# Minibinder variants against a Bacillaceae hydrogenase maturation protease

The target was a hydrogenase maturation protease from Bacillaceae.

Target sequence: MLVMGIGNVLMQDDGIGVYLTQELMAENTDGQIRFEIGETDVDYCLAQVEENEFLIIIDAVQCRGEKGSLYVFELTELGRMEKGIAAHNYHLFHALSKKQGILIGIEPYEIGFHFGLSAELNGRFPFIKEKVSELIHNIAAAKCK

Starting binder: MKIYFIEDKNSSIFHIEDEDGKVVAIIFLEKKPEEEALKLAEEPLKVLGKPDAVLLPVSEYPN

Here is the predicted structure of the unmutated complex.
């Protein structure tokens, strides 16, 4: 199982996938879970996914919902979603929609050219991290071996 | 397509199931009454391509 963090840390809340994945990777003790920081590099992201490997993508998504909301949906559903929901790189999401896995999306509070999360999303970070960690480990346990 | 409303300590949660009972999407919101949570989920449900999902009572959710 591969957990991949996607986003741009120079664009406020667009970096949430990178920050979450970095902390989850540093704390991980389960050898069945691999972590990669893909940022927005399409070729790097695709090269890291092994054949038939279950993929968990963590990224910012704009679903016009409550800011700070968390969404979980299958990667194959990305083709049914409205265009422009990702803050960046539509081509990366199109390529990933062919993989088996899920997207864990976080609704941003603010996306602008500034290093680091918005104050609002930073305040929710421990809560979001707890929920994302629970989701990842529950999936890993279900796929045991 | 069916939606179940679930709560935990800090969250209002929607599970979206297909006709086979498989969970195909989940939405987590800050904890609030079901009616308010459903209003806030309407746009995300459209974005996820699930505008016709039917809300069911928690008592019908198998877990």
């Amino acid at each position: 199982m591969l957990v991949m963090g996607i986003g741009n840390v120079l664009m406020q809340d667009d970096g949430i996938g990178v920050y979450l994945t970095q902390e989850l990777m540093a704390e991980n003790t389960d050898g069945q879970i691999r972590f990669e920081i893909g940022e927005t590099d399409v070729d790097y992201c695709l090269a890291q996914v092994e054949e038939n490997e279950f993929l968990i993508i963590i990224d910012a998504v704009q679903c016009r919902g409550e800011k700070g909301s968390l969404y979980v949906f299958e990667l194959t559903e990305l083709g049914r979603m409205e265009k422009g929901i990702a803050a960046h790189n539509y081509h990366l999401f199109h390529a990933l929609s062919k993989k088996q896995g899920i997207l864990i999306g976080i609704e941003p509070y603010e996306i602008g050219f500034h290093f680091g999360l918005s104050a609002e999303l930073n305040g929710r970070f421990p809560f979001i991290k707890e929920k994302v960690s629970e989701l990842i480990h529950n999936i890993a346990a279900a796929k045991c071996k | 397509m069916k939606i179940y409303f679930i709560e935990d300590k800090n969250s209002s949660i929607f599970h979206i199931e297909d006709e086979d009972g498989k969970v195909v999407a989940i939405i987590f919101l800050e904890k609030k009454p079901e009616e308010e949570a459903l209003k806030l989920a309407e746009e995300p449900l459209k974005v996820l391509g699930k505008p016709d999902a039917v809300l069911l009572p928690v008592s019908e959710y198998p877990n």

All structures and binding outcomes here are computational predictions, and none was measured in an assay.

## The third strand and its loop

The first mutant was Ala25Val/Ile26Val/Leu29Glu. In the parent (the best design so far, here the starting binder), Ala25 lay against target Phe73, Ile26 touched and shared a backbone hydrogen bond with target Val72, and Leu29 met target Glu66. Predicted binding was greatly reduced, and the mutant could not be placed reliably on the target. An acid beside target Glu66 may have been repelled, although the three changes were not separated.

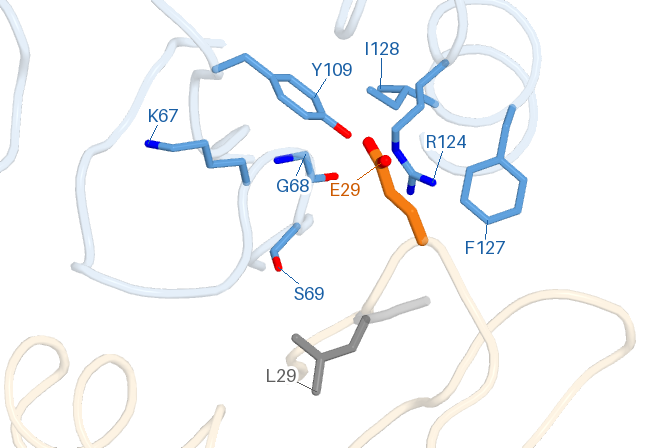
Leu29Glu, overlaid on the parent's pose near target Arg124, Phe127 and Ile128, with the old side chain gray, the new one orange and target residues blue. Here and below, any dashes link polar atoms that lie close in one sampled model; the text counts only contacts that most of the models share.

Ser11Glu/Glu30Gln/Glu43Pro altered a serine that grazed target Phe127 and Lys131, along with two acids. Glu30 formed a salt bridge to target Arg124 and a backbone hydrogen bond to target Glu66, while Glu43 paired with target Arg64. Predicted binding fell sharply, leaving no dependable binding mode. Both salt-bridging charges were gone, and proline may also have distorted the binder's helix.

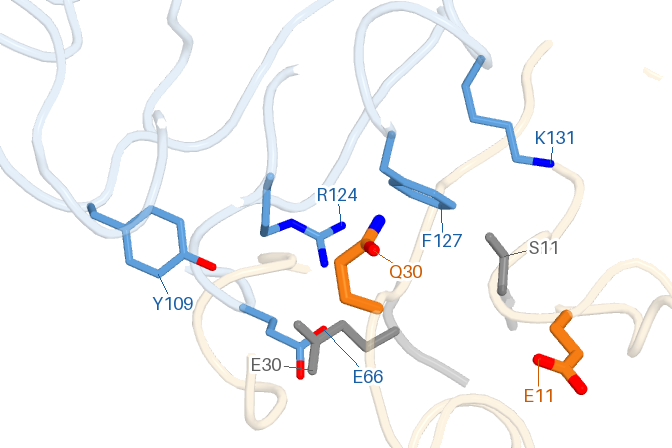
Glu30Gln and Ser11Glu, overlaid on the parent's pose near target Glu66, Arg124, Phe127 and Lys131.

## The helix facing target Arg64

Ser11Thr/Leu29Thr/Glu43Asn replaced the same peripheral serine, the leucine beside target Glu66 and the acid paired with target Arg64. The result was a large reduction in predicted binding, with an uncertain pose. Asparagine is shorter than glutamate and cannot form a salt bridge, but the smaller side chain at 29 could also have contributed.

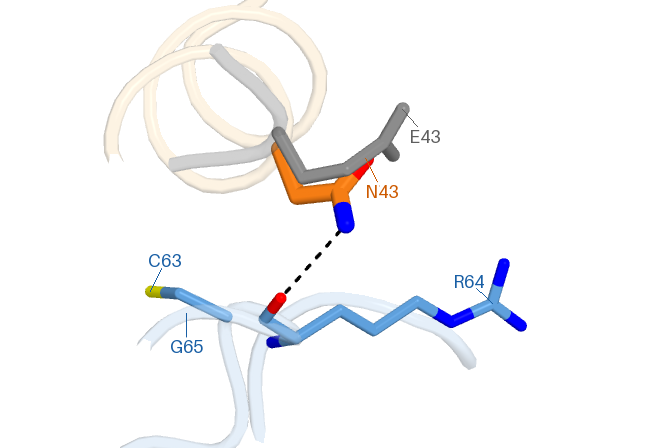
Glu43Asn beside target Cys63, Arg64 and Gly65.

Lys22Asn/Glu43Trp/Leu48Tyr changed the salt-bridge partners of target Glu74 and Arg64 and a leucine resting on target Phe73. Predicted binding was strongly reduced, and no convincing complex emerged. Losing two charge pairs while adding two bulky rings offered several possible causes.

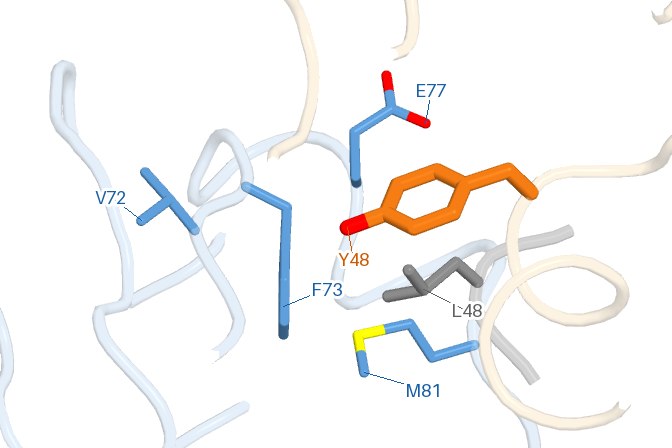
Leu48Tyr, overlaid on the parent's pose near target Val72, Phe73, Glu77 and Met81.

Glu43Arg reversed the charge facing target Arg64 and changed nothing else. Predicted binding was reduced. The new arginine still lay against Arg64, now bringing like charges together, and binder Val47 lost its backbone hydrogen bond to target Glu82. Repulsion was the likely cause, consistent with a preference for an acid here.

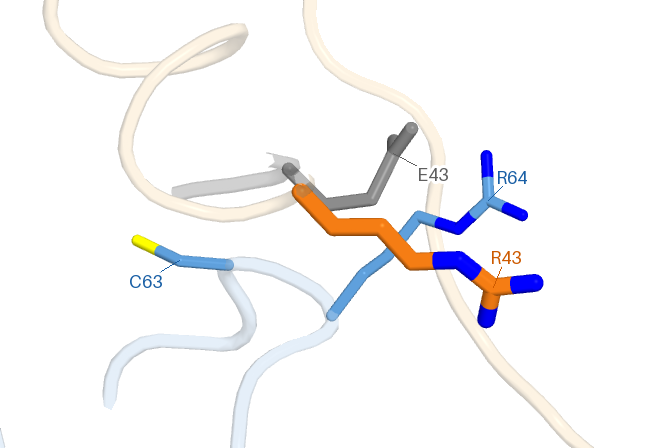
Glu43Arg beside target Cys63 and Arg64.

Asp8Asn/Lys32Arg/Glu43Val changed the residues forming salt bridges with target Lys131, Glu66 and Arg64, respectively. A steep drop in predicted binding followed, and the binder's position became uncertain. Arginine preserved the charge at 32, so neutralizing the two acids was the more plausible explanation.

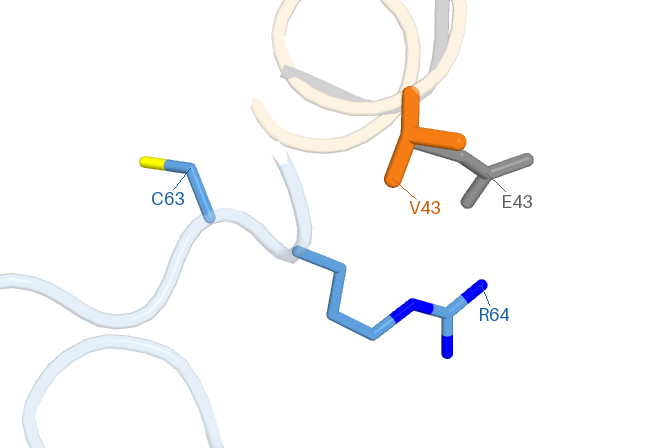
Glu43Val beside target Cys63 and Arg64.

## Strand pairing and the far end of the helix

In Ile27Asn/Leu29Asn/Lys46Glu, the original residues contacted target Tyr71, contacted target Glu66, and brushed target Arg64 and Glu82, respectively. Predicted binding was reduced. The strand pairing slid by one residue, so that binder Ala25 formed a backbone hydrogen bond with target Val72 and Asn27 did so with target Leu70. Asn29 hydrogen-bonded to target Glu66, Lys67, Tyr109 and Arg124, while Glu46 approached the like-charged target Glu82. The new polar bonds may not have repaid that repulsion and the loss of two hydrophobic side chains.

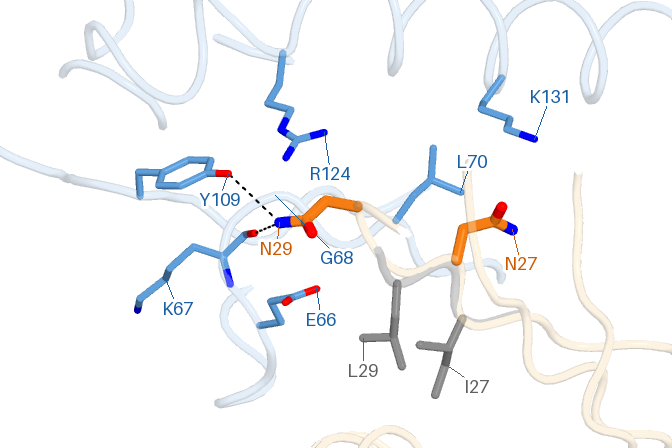
Leu29Asn and Ile27Asn, with the parent overlaid on the new pose, near target Glu66, Leu70, Tyr109 and Arg124.

Phe28Tyr/Lys46Thr/Leu48Gln came next. Phe28 had paired its backbone with target Leu70 and nestled against Leu70 and Leu135, Lys46 lay at the rim near target Arg64 and Glu82, and Leu48 touched target Phe73. Predicted binding was greatly reduced, with no trustworthy pose. Polar groups at 28 and 48 may have suited their hydrophobic surroundings poorly.

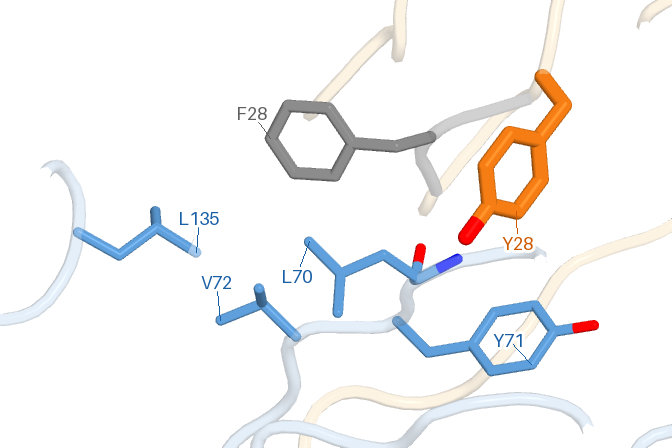
Phe28Tyr, overlaid on the parent's pose near target Leu70, Tyr71, Val72 and Leu135.

Asp52Gly changed a loop residue with no persistent target contact. Predicted binding was essentially unchanged, and the parent was retained. Gly52 also stayed clear of the target. Binder Leu48 and Lys50 gained contacts with target Tyr71 and Arg80, perhaps offsetting losses that included the Glu43 salt bridge.

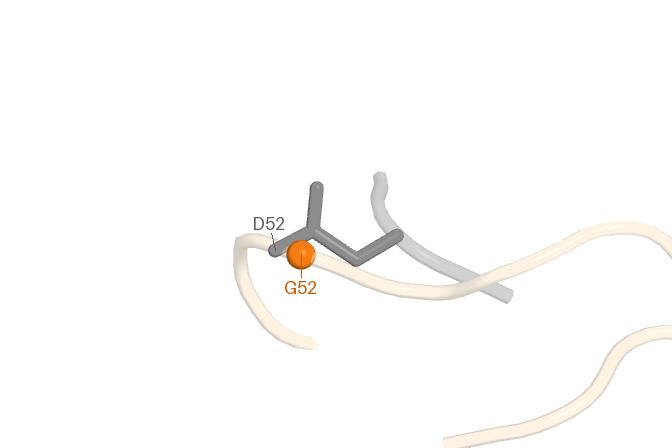
Asp52Gly, with no target residue close enough to be drawn.

## The strand beside target Val72 and Phe73

Ala25Ile enlarged the small side chain lying against target Phe73. Predicted binding improved, and this mutant became the parent. Ile25 only skimmed target Val72 and Phe73, while binder Leu48 gained a contact with target Cys63. Direct contacts explained little, but isoleucine favors strand conformations and may have steadied this segment.

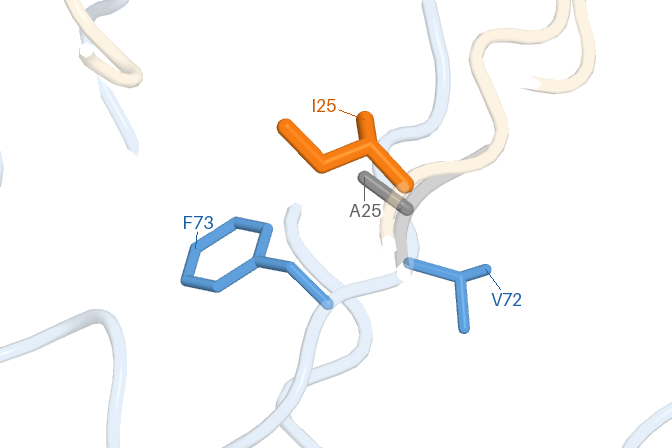
Ala25Ile beside target Val72 and Phe73.

Ile25Val/Pro44Arg/Lys50Gln trimmed that lightly contacting isoleucine and replaced two other residues. Pro44 had fitted against target Cys63, Arg64, Gly65 and Tyr71, and Lys50 had formed a salt bridge with target Glu77. Predicted binding was much reduced, and the complex could not be modelled with confidence. A long cation in the proline's compact site beside target Arg64 was one plausible cause, and the missing lysine charge was another.

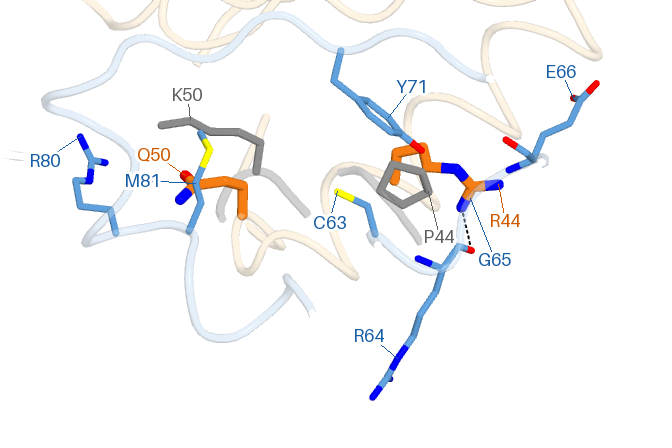
Pro44Arg and Lys50Gln near target Cys63, Arg64, Tyr71, Arg80 and Met81.

Val24Thr added a hydroxyl to a strand position in marginal contact with target Val72, Phe73 and Glu74. It improved predicted binding and was carried forward. Thr24 itself made little contact, but binder Lys22 now lay against target Glu74, and Ile26 and Phe28 lost their backbone hydrogen bonds to target Val72 and Leu70. This suggested a shift in strand pairing, although the contacts did not establish why it helped.

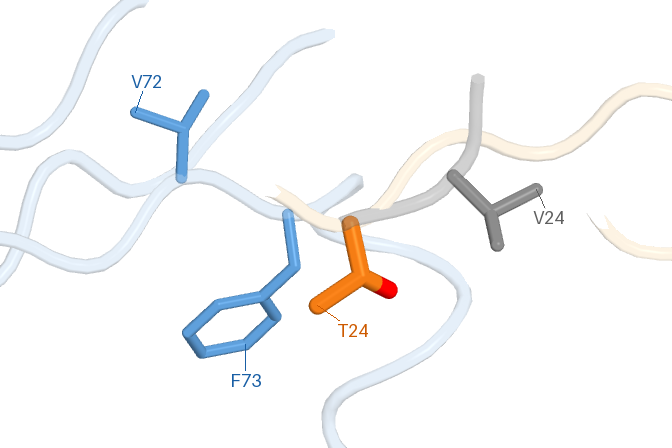
Val24Thr beside target Val72 and Phe73.

## The periphery and the strand register

Ile3Met/Pro51Glu/Asp52Gly changed a first-strand residue and two loop residues, none in sustained contact with the target. Predicted binding was improved, making this mutant the parent. The new residues also stayed off the target, while binder Pro44 gained contact with target Cys63. An indirect effect on the binder's fold was possible. Asp52Gly alone had been neutral in an earlier parent, and no single change could be credited.

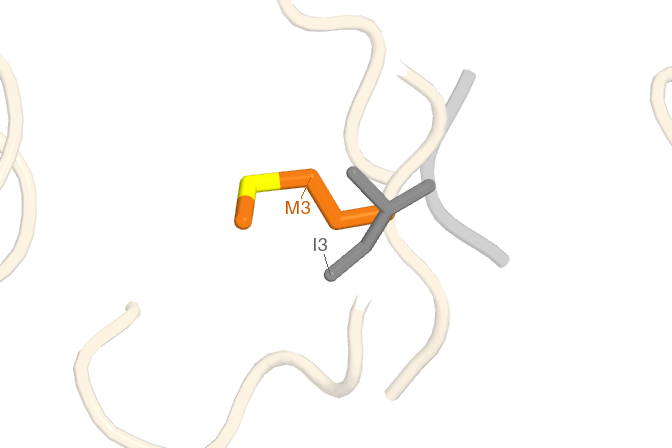
Ile3Met, with no target residue close enough to be drawn.

Asp8Glu lengthened the acid paired with target Lys131. Predicted binding declined. The salt bridge survived, but binder Ile25 lost its backbone hydrogen bond to target Val72 and Thr24 gained one to target Glu74. The longer side chain may have nudged the binder into a less favorable alignment.

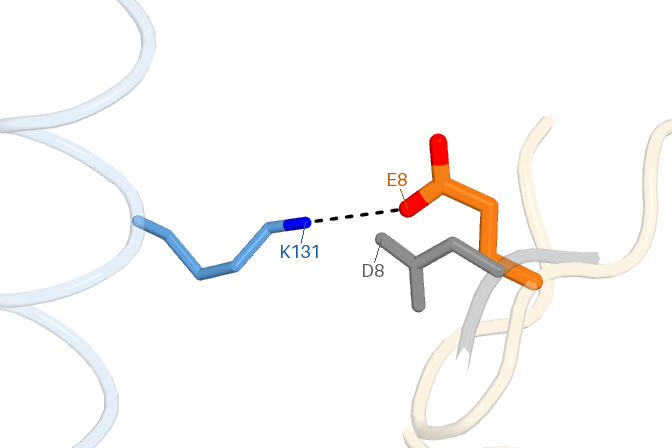
Asp8Glu beside target Lys131.

Ile26Glu introduced a charge where isoleucine had rested on target Tyr71. Here the reduction in predicted binding was large. Glu26 took over the backbone pairing with target Val72 from Ile25, and Thr24 hydrogen-bonded to target Glu74 and Glu77. The strand had thus slipped back toward its starting register, probably because an acid was a poor substitute for a hydrophobic side chain against the tyrosine ring.

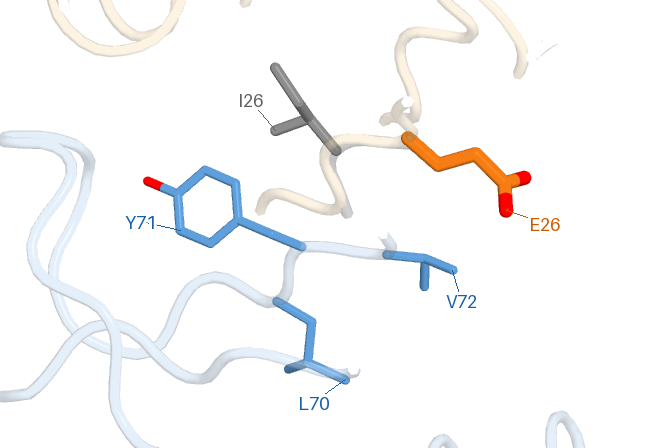
Ile26Glu beside target Leu70, Tyr71 and Val72.

Lys46Arg preserved the charge of a helix residue that lightly contacted target Arg64 and Glu82. Predicted binding was reduced. Arg46 made no lasting target contact, and the strand again traded the bond between binder Ile25 and target Val72 for one between Thr24 and target Glu74. Local contacts did not explain this distant shift.

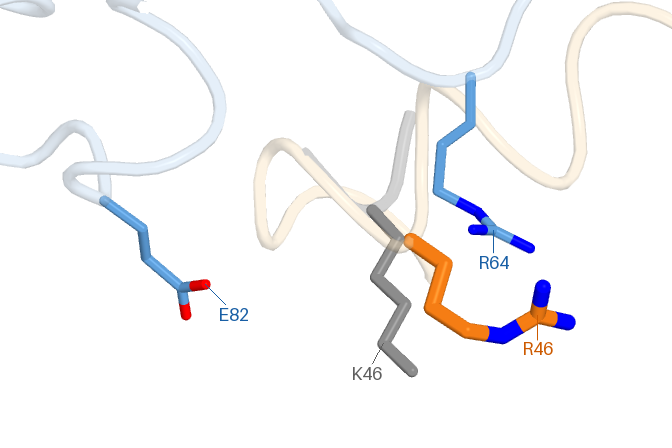
Lys46Arg near target Arg64 and Glu82.

## The complete interface

The best design carried Ile3Met/Val24Thr/Ala25Ile/Pro51Glu/Asp52Gly. Its predicted binding was greatly improved over the starting binder, and its interface was modelled with confidence.

Final binder: MKMYFIEDKNSSIFHIEDEDGKVTIIIFLEKKPEEEALKLAEEPLKVLGKEGAVLLPVSEYPN

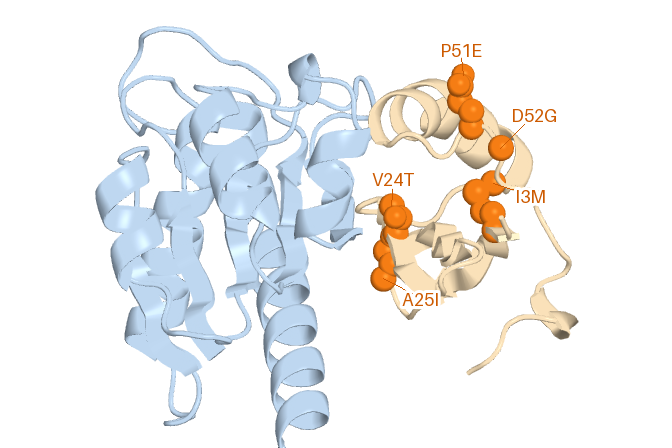
The final complex, with the target pale blue, the binder pale orange and side chains that differ from the start as orange spheres.

The predictions favored a binder strand running along target residues 70 to 72, with Ile25 and Ile27 hydrogen-bonded through their backbones to Val72 and Leu70, and a hydrophobic residue at 26 against Tyr71. Threonine was preferred to valine at 24, and isoleucine to alanine at 25. In this register, binder Leu29 lay among target Leu70, Arg124, Phe127 and Ile128. On the binder's helix, compact Pro44 and nonpolar Val47 and Leu48 covered target Cys63, Tyr71, Phe73, Met81 and Ile85, although these positions were never varied singly.

Around this core, the favored design had a short acid at 8 for target Lys131, glutamate at 43 for target Arg64, lysines at 22 and 50 for target Glu77, and lysine at 32 for target Glu66. The predictions argued against an acid at 26, a positive charge at 43 and, less conclusively, polar replacements at the other hydrophobic positions. Even the conservative changes Asp8Glu and Lys46Arg were disfavored, and both coincided with loss of the backbone pairing between binder Ile25 and target Val72.